Student: The target is a GST N-terminal domain-containing protein, and its site sets greasy helical side chains beside lysine and arginine. How can a 67-residue minibinder cover the first kind while accommodating the second?

Target sequence: MKVIRKLLGAIILFLDKVFTPSSINRSTEEQEVVDNATKNLKLYQFKSCPFCVKVRRQIKRLNLNIEIVEVKPGTSSETDLINLGGKRKVPCLRITKENSDKWLYESNDIIKYLEKEYF

Starting binder: NPPSSDFDLSPAQFRRAMRQIIALIRRARRAVRAAARTASGEEDFRDRAFEILINTILEMQAVVNAD

In silico complex, binder last:
Amino acid sequence: MKVIRKLLGAIILFLDKVFTPSSINRSTEEQEVVDNATKNLKLYQFKSCPFCVKVRRQIKRLNLNIEIVEVKPGTSSETDLINLGGKRKVPCLRITKENSDKWLYESNDIIKYLEKEYF
Amino acid sequence: NPPSSDFDLSPAQFRRAMRQIIALIRRARRAVRAAARTASGEEDFRDRAFEILINTILEMQAVVNAD
């Protein structure tokens, strides 16, 4: 099972590379506005998780620059996800604003949020 | 510290898991071929094919983890 799990993980990453989605294009000025707006977003993830891959593909489609946080056991990435977010579950989009710190779980909800806010 | 994956399955369990995985691969092939016939363009096909393949891998993971 360990070998098969590694193989499936590698296949997921290979498929994502081969089927890289098309990205929208913006003027330099428009892209700078979007990049400033996304500075406060962090995506908590596992690299080979299929649901996380779906979210990263949406980030590519929308041509967004969002910080990727790989969740590792025993690190602040895990602790923050549990204690501040409330669930040890990925993907999770952390949305930090001046007076709020929102943790959005569920890949489909994250995909819809990004489309609504940045398409 | 002992090896885990291959020692955890009987030959019958292994054959059953492999048959399920092969059936998932065959279903995925049929679905991708159907998407190729019905897609409205290359980008639409690539997105639909990726979704079919990634969902197939999710089902394979469930088969592997059930045993």

Tutor: The starting binder mainly uses its second helix, laying hydrophobic residues against target L8, I12, L15, F19, P50 and F51, and acidic ones against target K54 and R61. All structures and binding effects here are computed, not measured.

Student: Is the L58→I variant predicted to bind less well than the start?

Tutor: No, better, so it becomes the working design. Both side chains reach from helix 2 to target P50 and F51. Isoleucine branches nearer the backbone and may fit that surface more neatly, though the unchanged partners leave the reason open.

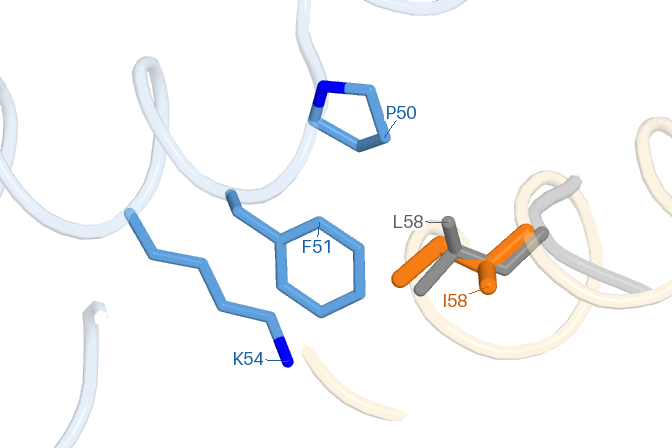
L58→I beside target P50, F51 and K54, with the old side chain gray, the new one orange and target residues blue. Only one of the repeated predictions is pictured each time, with dashes for its possible hydrogen bonds; the text goes by what most predictions agree on, which may be fewer bonds.

Student: Up, down or flat: where does I57→V send predicted binding?

Tutor: Up, and the swap is kept. Valine, also on helix 2, holds the same contacts with target L8 and I12 using one carbon fewer. Binder E43 loses a hydrogen bond to target S22, and binder F50 leaves target D16. Perhaps the smaller side chain lets the helix settle better.

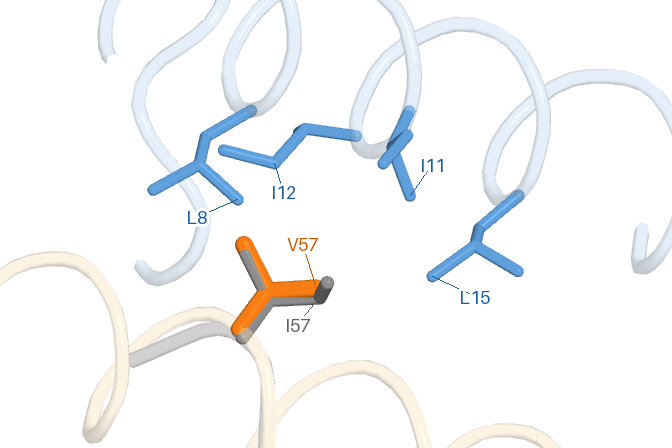
I57→V among target L8, I11, I12 and L15.

Student: Does P2→N + R48→Q tend to improve or spoil binding?

Tutor: It seems to do neither in the predictions, so the working design stands. Binder position 2, in a loop, and position 48, on helix 2, have no lasting contact with the target before or after.

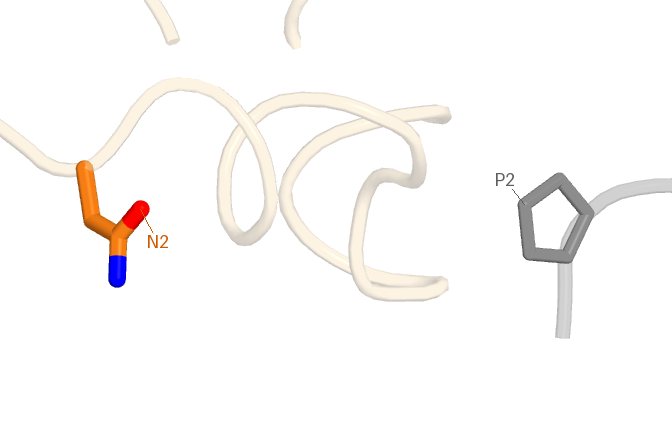
P2→N, with the old binder overlaid on the new pose and no target residue near enough to draw.

Student: True or false: L53→M + N55→E changes binding very little.

Tutor: False; predicted binding deteriorates sharply. On helix 2, methionine keeps leucine's contacts with target L15 and F19, while glutamate turns a hydrogen bond to target K54 into a salt bridge. Elsewhere, binder D47 loses its salt bridge to target R57, binder A49 leaves target F19, and binder F50 trades target V53 for D16. The new charge pair may not repay those disturbances, but neither swap can be blamed alone.

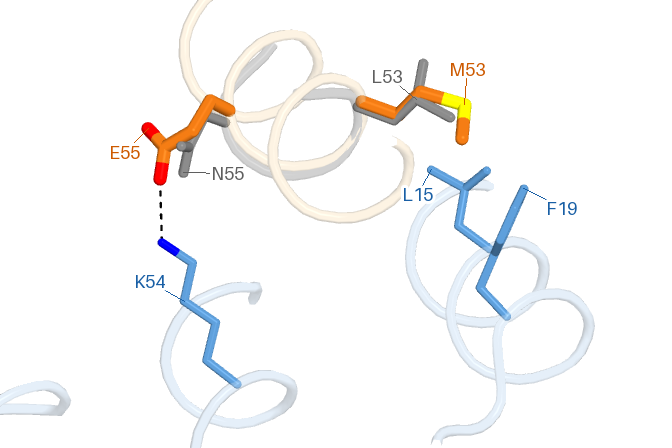
L53→M + N55→E with target L15, F19 and K54.

Student: Is it true that E43→F + I58→T would leave binding unaffected?

Tutor: No, modelled binding drops steeply. Position 43 on helix 2 only grazes target S22 with either residue. Threonine 58 merely brushes target P50 and F51, where isoleucine sits snugly, and binder F50 loses target V53. A small polar group probably covers that greasy patch poorly, although the swaps are not separated.

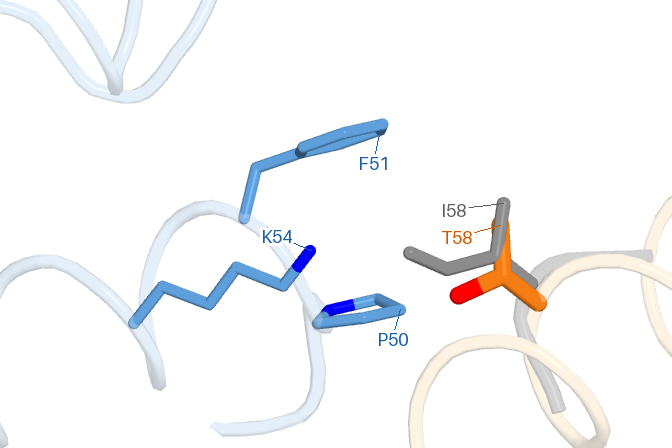
I58→T beside target P50, F51 and K54.

Student: If we make D6→P + A17→L, do we lose affinity?

Tutor: No, predicted affinity holds about level, and neither swap is adopted. Proline in the binder's loop gives up aspartate's hydrogen bond to the backbone of target M1 and hardly reaches that residue. On helix 1, leucine skims target M1, as alanine does, and also I4. Binder V64 trades target R5 for I4, which binder M18 leaves.

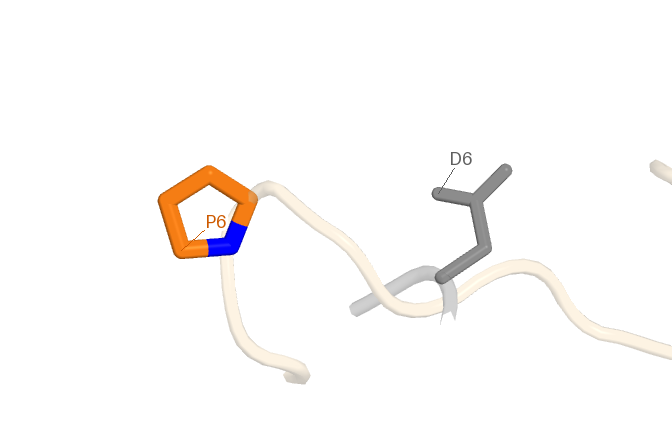
D6→P, with the old binder overlaid on the new pose and no target residue within drawing range.

Student: Does F50→M bind less well than the working design?

Tutor: Yes, far less well, by prediction. This helix 2 phenylalanine spans target L15, F19, V53 and R57. Methionine keeps L15 and R57 but exchanges the others for I12 and D16. Despite some new contacts elsewhere, binder A49 and L53 also leave target F19, and binder R46 loses its hydrogen bond to the target's T20 backbone. The broad, rigid ring seems to organize its neighbourhood in a way a flexible chain cannot.

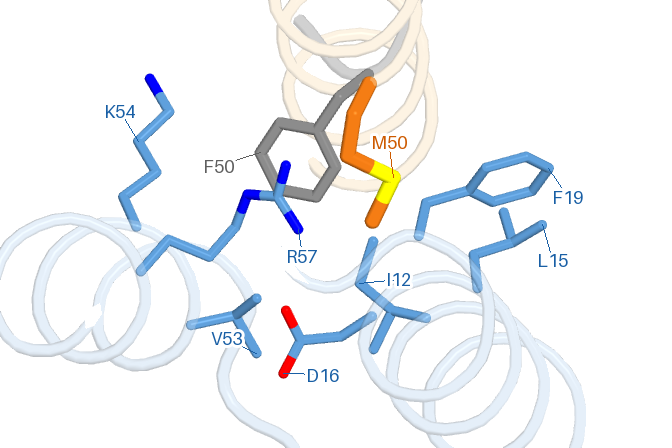
F50→M among target I12, L15, D16, F19, V53 and R57.

Student: Up, down or flat for V57→P + D67→P?

Tutor: Far down in the predictions. Binder V57 rests against target L8 and I12, and D67, in the terminal loop, grazes target M1. The variant has no reliable pose, so its contacts cannot be read. Proline lacks the backbone NH that a helix needs, making position 57 the likelier culprit, though that is an inference.

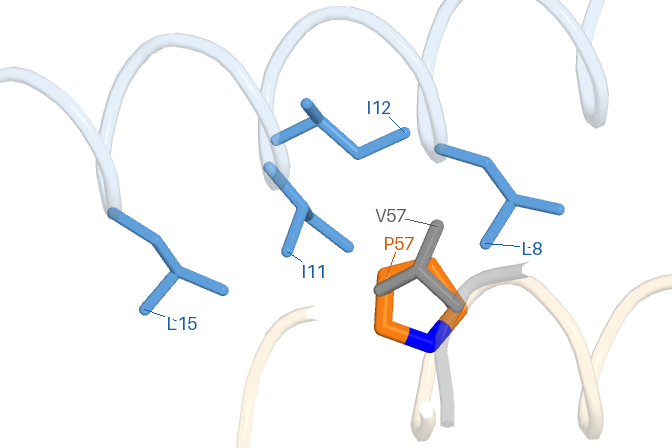
V57→P with target L8, I11, I12 and L15.

Student: Would A17→M + D67→Q improve or spoil binding?

Tutor: It is predicted to improve it, and both swaps join the working design. Alanine on helix 1 and aspartate at the tail scarcely reach target M1, whereas both longer replacements lie against it. Binder M18 loses target I4. Better coverage of M1 plausibly helps, but the credit cannot be divided.

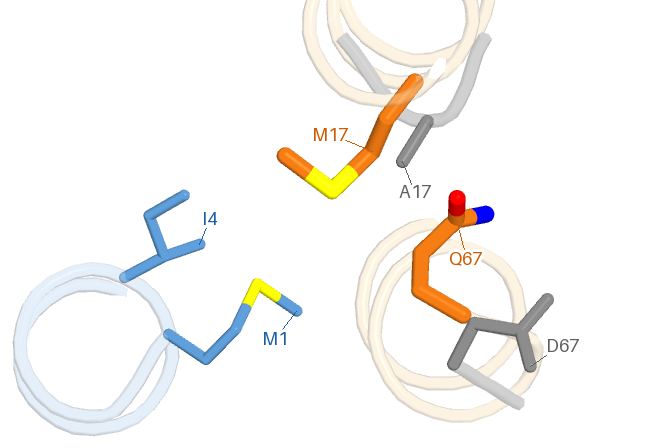
A17→M + D67→Q near target M1 and I4.

Student: True or false: L53→F + I54→F makes little difference.

Tutor: False; computed binding deteriorates greatly. On helix 2, position 53 still meets target L15 and F19, and position 54 adds target F51 and K54 to I12 and P50. Yet binder R46 moves its hydrogen bond from the target's V18 backbone to S22, binder D47 loses target R57, and binder F50 loses target V53. The added bulk may push these neighbours out of place.

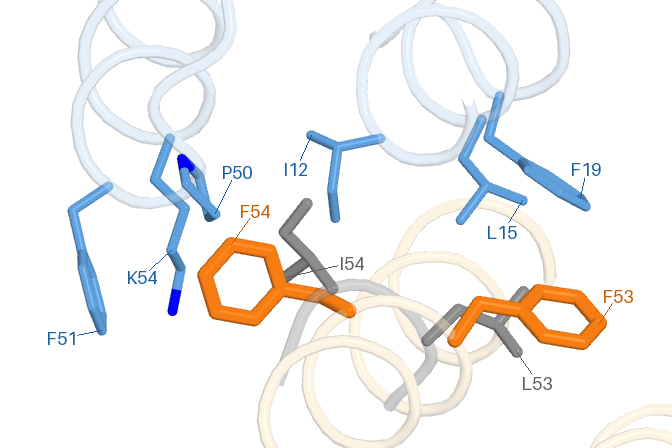
L53→F + I54→F against target I12, L15, F19, P50, F51 and K54.

Student: Would L9→D leave binding unaffected?

Tutor: Yes, essentially, in the predictions, so leucine stays. This loop leucine touches target M1, while aspartate finds no steady partner, and binder V64 picks up target I4. The loop contact appears dispensable.

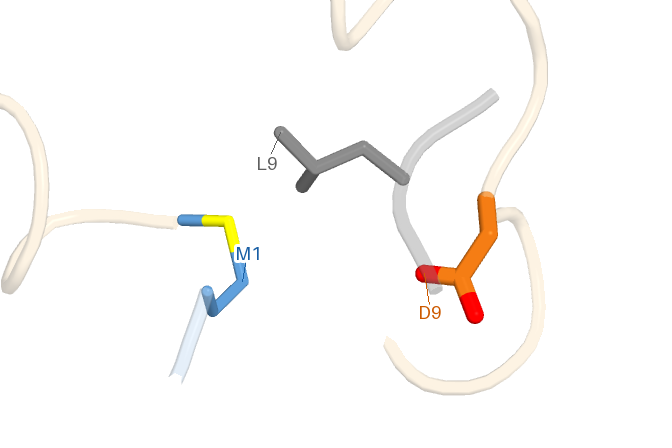
L9→D near target M1.

Student: Do we lose affinity with R46→D?

Tutor: Yes, predicted affinity falls. Arginine reaches from helix 2 to hydrogen-bond with the backbone of target V18 and T20 while leaning on F19. Aspartate keeps the F19 contact, but it is short and cannot donate those bonds, which likely explains the cost. The salt bridge from binder D47 to target R57 also goes.

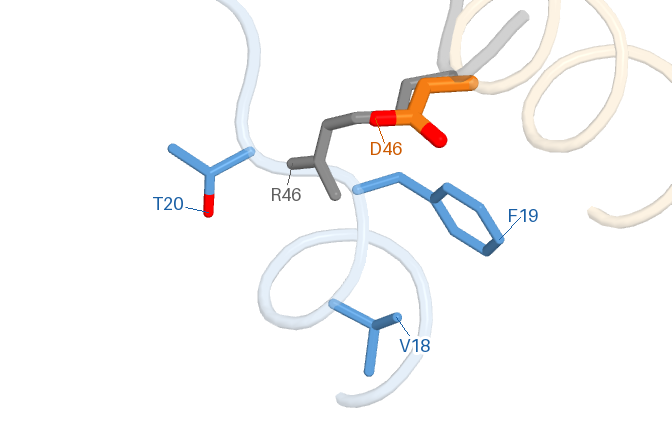
R46→D beside target V18, F19 and T20.

Student: Does F14→L bind less well than the working design?

Tutor: No, it is expected to bind about as well, and is not carried forward. The helix 1 phenylalanine only brushes target I4, so little seems lost when leucine makes no lasting contact.

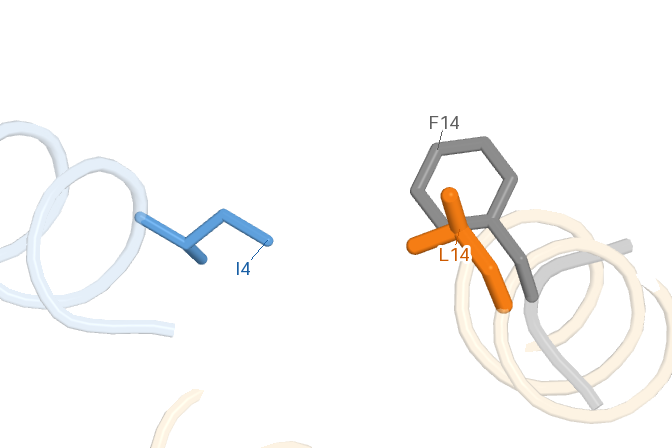
F14→L near target I4.

Student: Up, down or flat with A49→T?

Tutor: Flat, as modelled, so alanine remains. Both residues touch target F19 from helix 2, suggesting room for a slightly larger, more polar group but no reward for it.

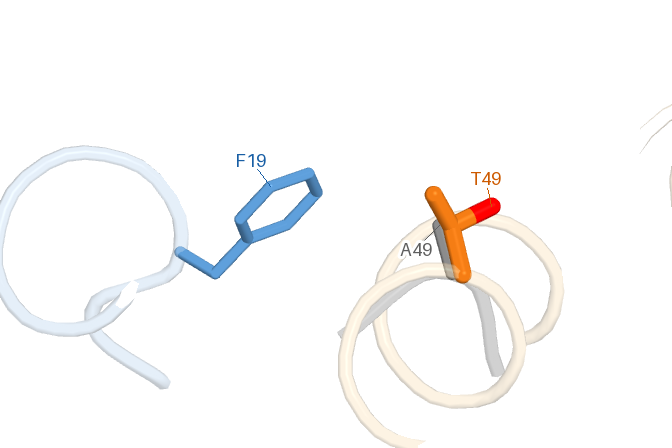
A49→T beside target F19.

Student: Does I22→R tend to help or harm binding?

Tutor: Neither, according to the predictions, and the working design is unchanged. Neither side chain steadily engages the target from this spot on helix 1, so the new charge probably stays clear of the interface.

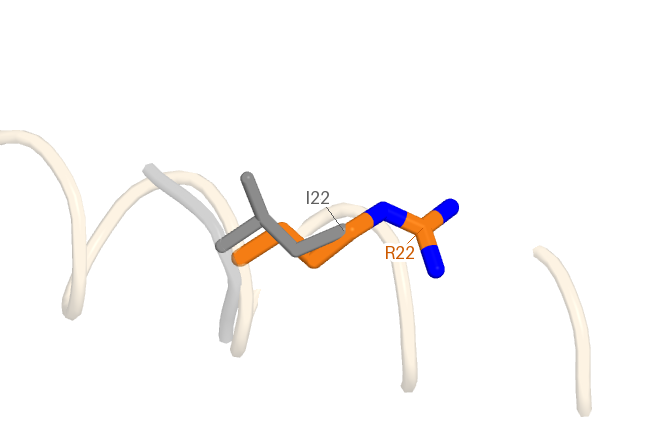
I22→R, with no target residue close enough to show.

Student: True or false: I54→Y changes binding very little.

Tutor: False; predicted binding deteriorates. Tyrosine keeps this helix 2 position's contacts with target I12 and P50, adds target K54, and hydrogen-bonds to the P50 backbone. Despite further gains nearby, binder R46, D47 and F50 lose target V18, R57 and V53 respectively. The double phenylalanine variant shows those same losses, which suggests that a ring here crowds the interface.

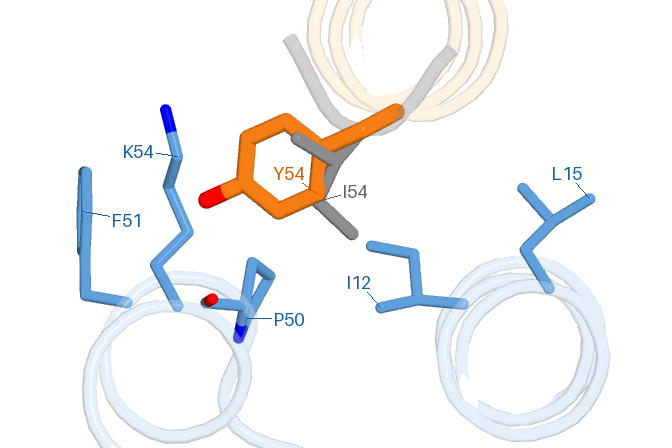
I54→Y among target I12, L15, P50, F51 and K54.

Student: Is it true that F14→W would leave binding unaffected?

Tutor: Yes, computed binding is essentially unaffected, so phenylalanine stays. Tryptophan turns helix 1's glancing touch on target I4 into a fuller contact, which apparently adds little.

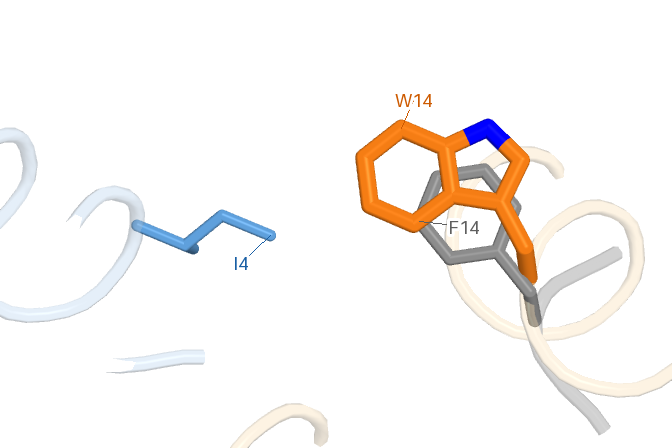
F14→W near target I4.

Student: If we make F50→K, do we lose affinity?

Tutor: Yes, predicted affinity falls a long way. Of the ring's target partners L15, F19, V53 and R57, lysine retains only F19, and the binder shifts. Binder E51 gains salt bridges to target R57 and R61, but binder R46 loses its hold on target V18, F19 and T20. A positive charge probably suits neither the greasy surface nor nearby target R57.

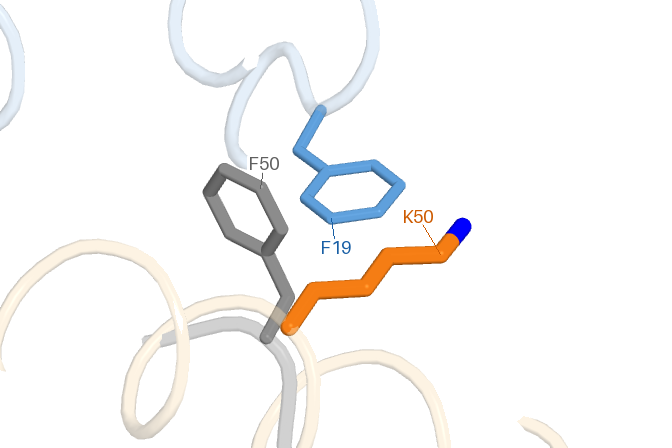
F50→K beside target F19, with the old binder overlaid on the new pose.

Student: Which design comes out best overall?

Tutor: The one carrying L58→I + I57→V + A17→M + D67→Q. It is predicted to bind far better than the start, and its interface is modelled with confidence.

Its sequence: NPPSSDFDLSPAQFRRMMRQIIALIRRARRAVRAAARTASGEEDFRDRAFEILINTVIEMQAVVNAQ

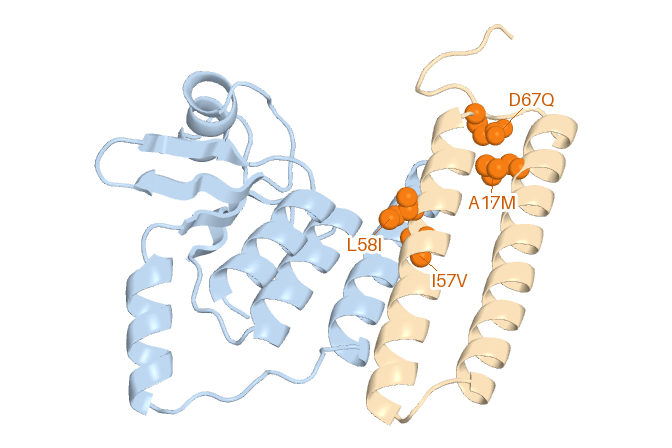
The whole final complex, with the target pale blue, the binder pale orange and side chains that differ from the start as orange spheres.

Student: What does this target want from a binder?

Tutor: The predictions favor a closely fitted hydrophobic face on helix 2. That means phenylalanine at binder position 50, spanning target L15, F19, V53 and R57, and aliphatic residues beyond it: L53, I54, V57 and I58, though L53 is never varied alone.

Around that face, they favor binder R46 donating hydrogen bonds to the target backbone. The best design also keeps binder D47 and E51 paired with target R57 and K54, and places binder M17 and Q67 together against target M1. Binder positions 9, 14, 22 and 49 tolerate the swaps tried.

The predictions argue against a flexible or charged residue at binder position 50, a ring at 54 and aspartate at 46. Less certainly, because those swaps come paired, they disfavor proline at 57 and a small polar residue at 58. An added contact is best judged by what it displaces along the rest of the helix.